Reshaping a nanobody against a Streptomyces helicase associated domain protein

The starting design is a nanobody that lies across the helices and a neighboring strand of a helicase associated domain protein from Streptomyces. All structures and binding changes here are computed, not measured. Numbering runs sequentially along each chain, not by an antibody scheme.

Target: MQLLELFLHRHGRAPTARETLRVDGDTVQIGAWLAKARTKHRADGLPDEHASLVAALFDGDWTNDTAQPVALV

Starting nanobody: QVQLQESGGGLVQPGGSLRLSCSASGSTGDIVLMGWYRQALGKQRELVANIMSDGRILYIDSVKGRFTISRDNAKNMVYLQMNSLKPEDTAVYFCNALYEDVDREGEYKYYWGQGTQVTVSS

The target's Gln2 is a hub, hydrogen bonded by the binder's Tyr37, Asn96 and Tyr110. CDR2 meets the target's Glu5, His9 and C-terminal tail, while CDR3 covers its Leu3 and Leu6 and forms salt bridges with its Arg10 and Arg22. Each round modifies the reference, the best design so far, and only improvements are carried forward. Replaced residues are always the binder's, and their partners the target's.

The first round puts leucine in place of Asp30, glycine in place of Leu98 and histidine in place of Tyr108. Asp30 has no steady partner, Leu98 covers Leu3 and Leu6, and Tyr108 touches Leu6, Arg10, Arg22 and Asp24. The binder is expected to bind far less tightly. No reliable pose emerges, but stripping hydrophobic cover from Leu6 is a plausible cause.

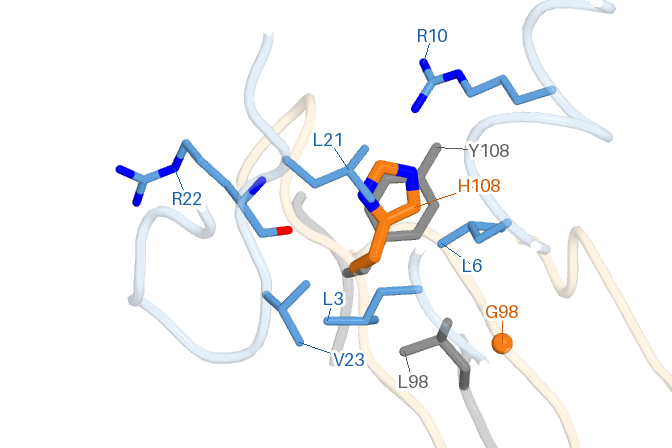
Histidine in place of Tyr108 and glycine in place of Leu98, with old side chains gray, new ones orange and target residues, including Leu3, Leu6 and Arg10, blue. Only one of the repeated predictions is pictured each time, with dashes for its possible hydrogen bonds; the text goes by what most predictions agree on, which may be fewer bonds.

Next come threonine in place of Asp54, aspartate in place of Glu107 and arginine in place of Tyr110. Asp54 touches His9 and Leu72, Glu107 pairs with Arg22, and Tyr110 contacts Gln2, Leu3, Val23 and Asp24. The complex is predicted to form less readily. Its geometry is uncertain, though arginine may suit those nonpolar neighbors poorly.

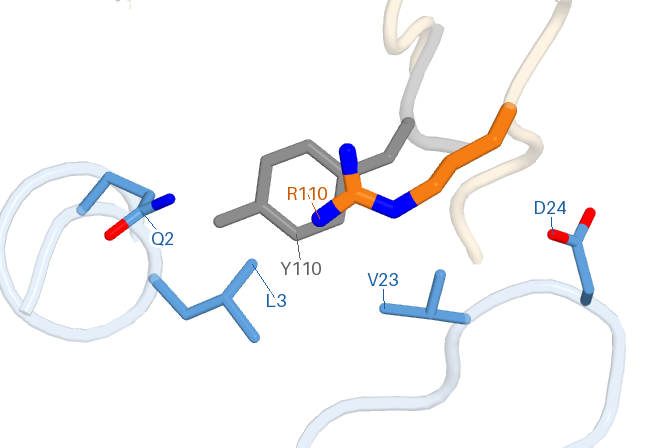
Arginine in place of Tyr110, with target Gln2, Leu3, Val23 and Asp24.

Leucine in place of Gly35, which grazes Gln2, comes with aspartate in place of Glu100, the partner of Arg10. The computed verdict is unfavorable. Without a dependable pose, crowding at Gln2 and an overstretched salt bridge remain guesses.

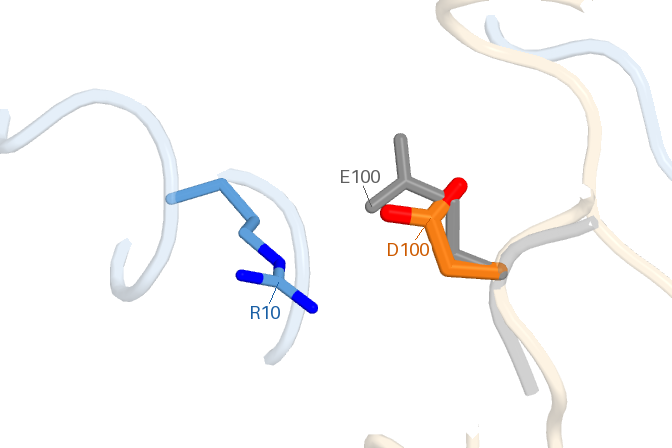
Aspartate in place of Glu100, with target Arg10.

Round four tries histidine in place of Asn96, glutamine in place of Glu107 and asparagine in place of Lys109. The originals respectively bond to Gln2, pair with Arg22 and brush Asp24. The set is predicted to be detrimental to binding. The arrangement is unresolved, but neutral glutamine cannot keep a salt bridge, which may contribute.

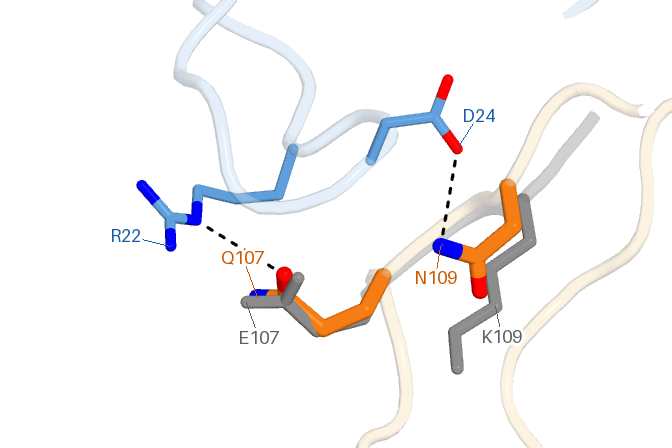
Glutamine in place of Glu107 and asparagine in place of Lys109, with target Arg22 and Asp24.

Histidine in place of Asn96 returns with aspartate in place of Glu107, again altering partners of Gln2 and Arg22, plus asparagine in place of the unengaged Asp30. In the model, this seems to disfavor complex formation. No pose is trustworthy, and either altered partner could be responsible.

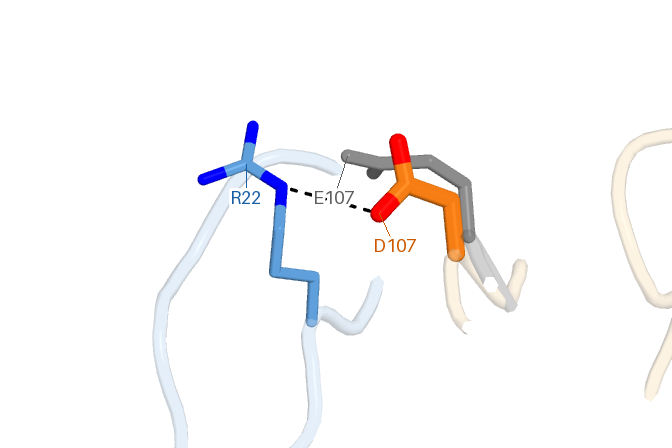
Aspartate in place of Glu107, with target Arg22.

Round six puts aspartate in place of Ser53 and threonine in place of Asp54, both beside His9, and serine in place of Tyr110, whose ring lies on Leu3 and Val23. This pushes predicted binding downward. Asp53 gains a salt bridge to Arg10, but Thr54 lacks the His9 hydrogen bond and Ser110 keeps only the backbone bond to Asp24. The losses apparently outweigh the gain.

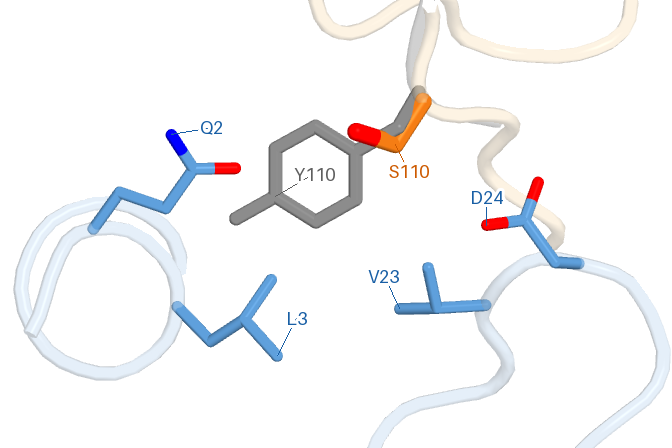
Serine in place of Tyr110, with target Gln2, Leu3, Val23 and Asp24.

Now tyrosine goes in place of Asn50, tryptophan in place of Gly106 and phenylalanine in place of Tyr108. Asn50 hydrogen bonds to Glu5 and Tyr108 to Arg10, while Gly106 skims Arg22. The binder is expected to hold less tightly. Its placement is unclear, so added bulk and the missing hydroxyl at 108 are only suspects.

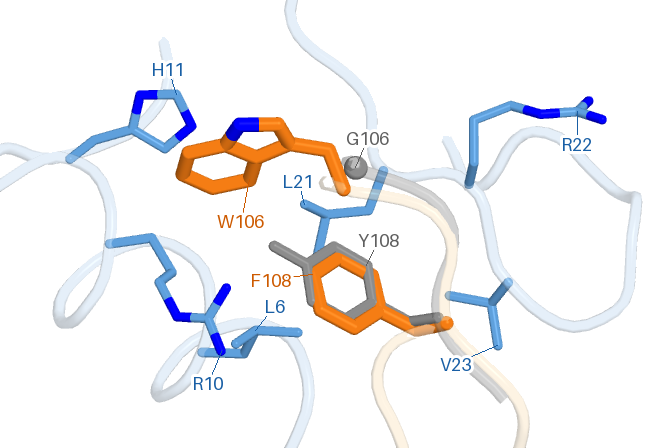
Phenylalanine in place of Tyr108 and tryptophan in place of Gly106, with target Leu6, Arg10 and Arg22.

Round eight combines methionine in place of Gly35, aspartate in place of Asn50 and leucine in place of Tyr110, all neighbors of Gln2 or Glu5. The modelled complex forms less readily. Met35 reaches Gln2 and Leu110 rests on Val23, but Asp50 faces the like charge of Glu5 and the binder's Asn96 loses its Gln2 bond. Repulsion and a disturbed hub probably both matter.

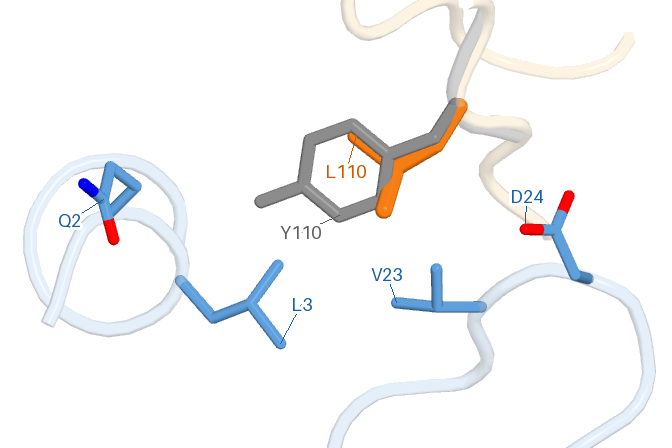
Leucine in place of Tyr110, with target Gln2, Leu3, Val23 and Asp24.

Tyrosine in place of Asn50 reappears with threonine in place of Glu107, changing the partners of Glu5 and Arg22. The predicted verdict is unfavorable. No convincing pose results, though both polar contacts are plausibly compromised.

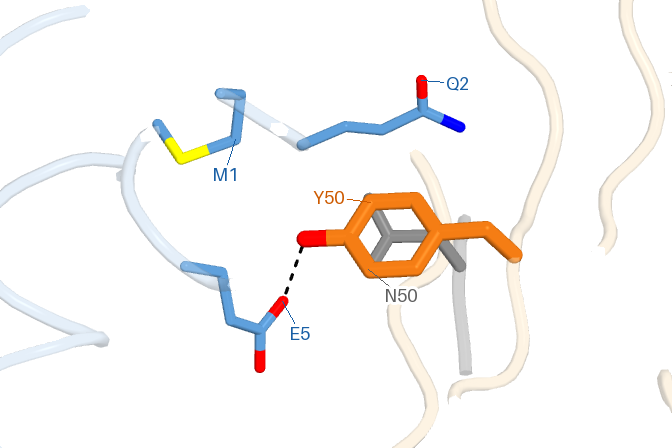
Tyrosine in place of Asn50, with target Met1, Gln2 and Glu5.

Round ten brings threonine in place of Asp54, tyrosine in place of Leu98 and proline in place of Glu105. Asp54 bonds to His9, Leu98 lies on Leu3 and Leu6, and Glu105 has no steady partner. The trio is predicted to benefit binding and becomes the reference. Tyr98 keeps both leucines and adds Gln2, while Thr54 and Pro105 only graze the target. The binder's Val32 gains His9, although Tyr108 loses its Arg10 bond. The larger ring probably covers the helix better, but no variant isolates it.

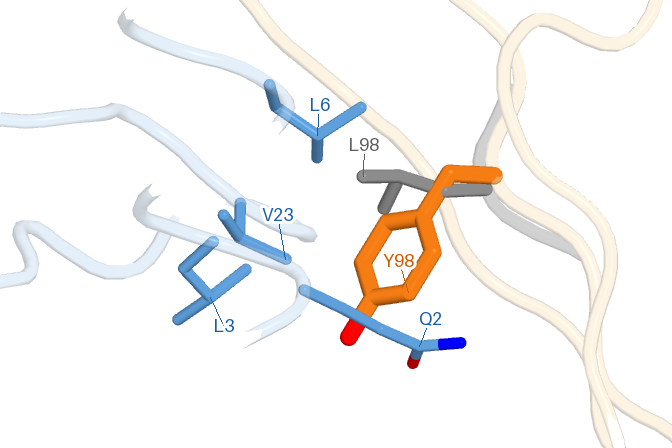
Tyrosine in place of Leu98, with target Gln2, Leu3, Leu6 and Val23.

Histidine in place of Arg56 and serine in place of Tyr108 follow. Arg56 bonds to the backbone of Ala56 and lies along Val70 and Leu72, while Tyr108 covers Leu6 and Leu21. The pair seems to disfavor the modelled complex. The pose is uncertain, but both smaller side chains could forfeit packing.

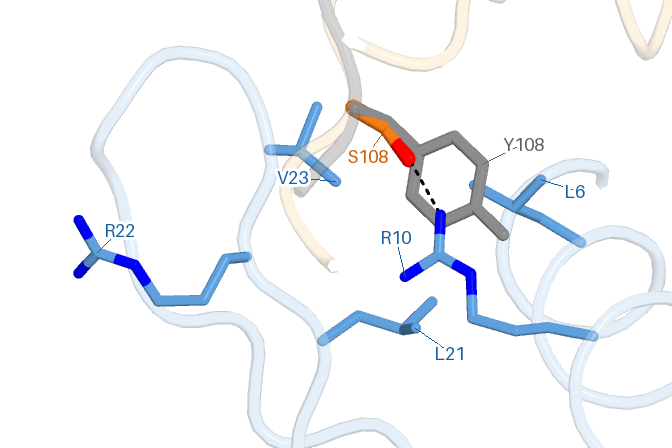
Serine in place of Tyr108, with target Leu6, Arg10 and Leu21.

Round twelve puts histidine in place of Leu33, which rests on Gln2 and Leu6, and glutamate in place of Asn96, which bonds to Gln2. This pushes predicted binding sharply downward. No credible pose remains; perhaps this snug patch cannot accommodate extra polarity and charge.

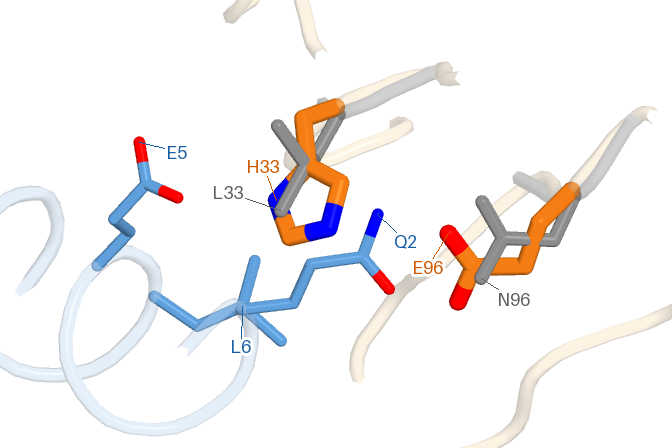
Histidine in place of Leu33 and glutamate in place of Asn96, laid onto the earlier pose, with target Gln2, Glu5 and Leu6.

Serine in place of the unengaged Asp101 accompanies leucine in place of Tyr110, which now lies on Val23 and Asp24. The binder is expected to bind more tightly, and both replacements are kept. Leu110 retains the backbone bond to Asp24, and the binder's Lys109 settles against that residue. Unlike in round eight, Tyr98 is present and Tyr110 has already left Gln2 and Leu3, which may make the ring at 110 dispensable. Ser101 could also contribute.

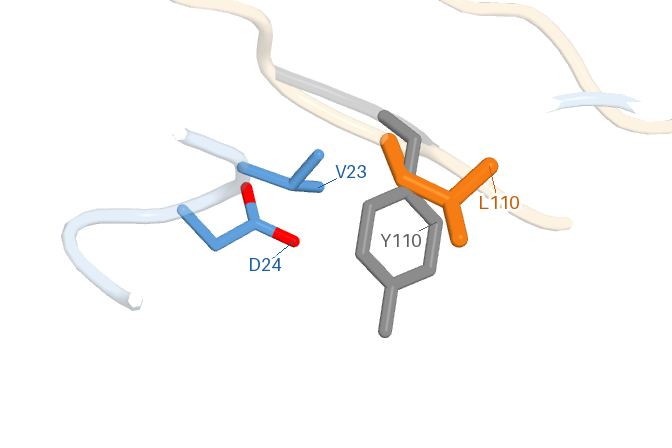
Leucine in place of Tyr110, with target Val23 and Asp24.

Round fourteen tries serine in place of Asp30, asparagine in place of Ile31 and threonine in place of Ile57, none of which steadily touches the target. The complex is predicted to form more readily, so all three join the reference. They still make no steady contact, while the binder's Arg56 gains Val73 and Leu58 loses Met1. The contacts do not really explain the gain.

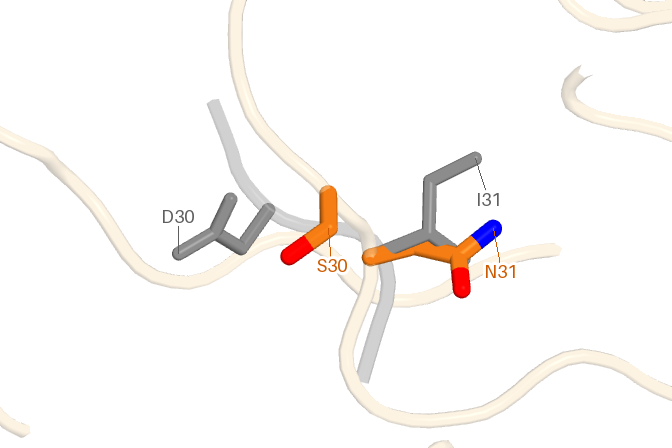
Serine in place of Asp30 and asparagine in place of Ile31, with no target residue near enough to draw.

Next are alanine in place of Gly35, asparagine in place of Met52 and isoleucine in place of Arg104. Gly35 skims Gln2, Met52 leans on His9, and Arg104 has no steady partner. The computed verdict is unfavorable. Asn52 hardly reaches His9, the binder's Val32 leaves it, and Asn50 loses Gln2, suggesting a looser grip on the helix.

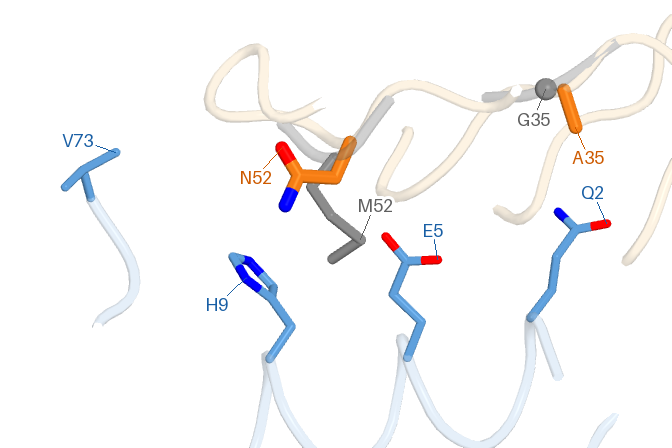
Asparagine in place of Met52 and alanine in place of Gly35, with target Gln2, Glu5 and His9.

Asparagine in place of Met52, over His9, recurs with glutamate in place of Tyr59, which brushes Leu53. The pair is predicted to harm binding. Glu59 stays peripheral, and His9 again loses packing from positions 52 and 32. The repetition points to losing methionine, without proving it.

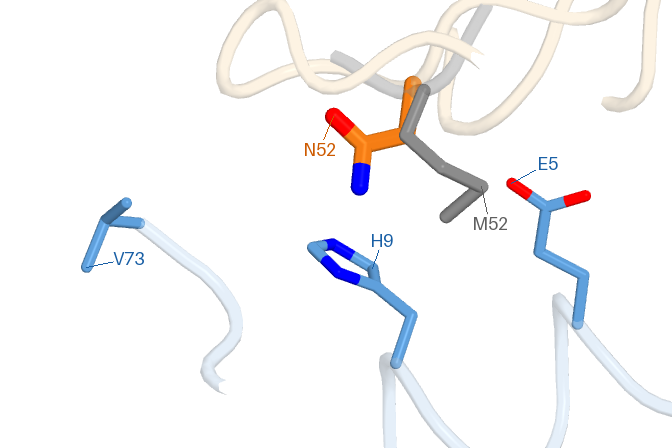
Asparagine in place of Met52, with target Glu5, His9 and Val73.

Round seventeen puts arginine in place of Gly35 and tyrosine in place of Asn96, both at Gln2, and methionine in place of Arg56, which lies along Val70, Leu72 and Val73. In the model, this strongly disfavors complex formation. No reliable pose is found, though two bulky additions could crowd out Gln2.

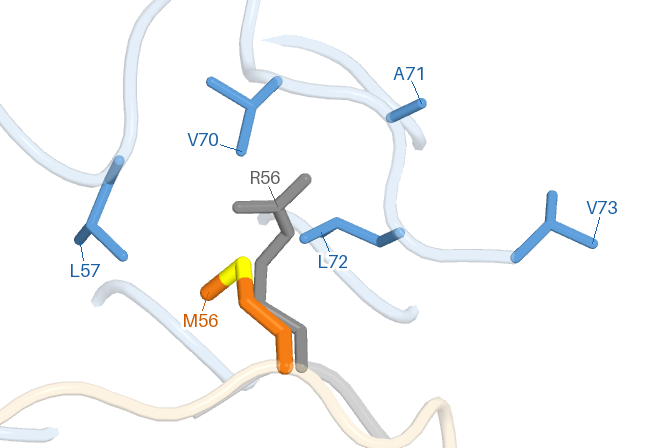
Methionine in place of Arg56, with target Val70, Leu72 and Val73.

Asparagine in place of Arg56 comes with methionine in place of Glu100 and serine in place of Gly106. Arg56 holds the tail, Glu100 pairs with Arg10, and Gly106 grazes Arg10 and Arg22. This pushes predicted binding far downward. Asn56 keeps only Leu72, Met100 scarcely meets Arg10, and Ser106 changes little. Lost tail packing and the missing salt bridge are the likely costs.

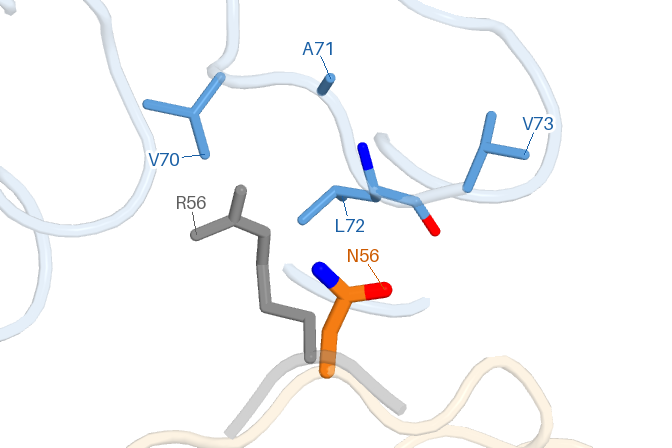
Asparagine in place of Arg56, with target Val70, Leu72 and Val73.

The best design comes from round fourteen and carries Ser30, Asn31, Thr54, Thr57, Tyr98, Ser101, Pro105 and Leu110. It is predicted to bind far better than the start, with moderate confidence in its interface.

Final nanobody: QVQLQESGGGLVQPGGSLRLSCSASGSTGSNVLMGWYRQALGKQRELVANIMSTGRTLYIDSVKGRFTISRDNAKNMVYLQMNSLKPEDTAVYFCNAYYESVDRPGEYKLYWGQGTQVTVSS

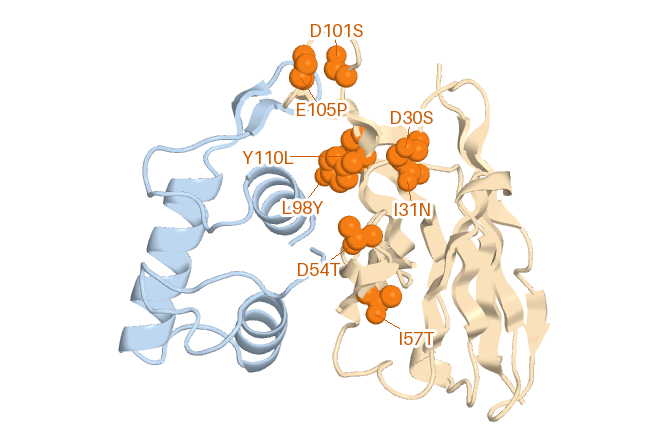
The final complex, with the target pale blue, the binder pale orange and side chains that differ from the start as orange spheres.

The predictions favor a binder that surrounds the target's Gln2 and Glu5 with neutral hydrogen bonding partners (Tyr37, Asn50 and Asn96) and covers its Leu3, Leu6 and His9 with hydrophobic or aromatic side chains (Val32, Leu33, Met52, Tyr98 and Tyr108). They also favor glutamates at 100 and 107 opposite the target's Arg10 and Arg22, a long arginine at 56 along its tail, and backbone bonds from 108 and 110 to the stretch from Arg22 to Asp24. Leucine can serve at 110 alongside Tyr98.

Since replacements always come in groups, individual lessons are inferences. Still, the predictions argue against enlarging Gly35, adding bulk or negative charge at 50 or 96, shortening or neutralizing the two glutamates, and trimming the side chains at 52, 56, 98 and 108.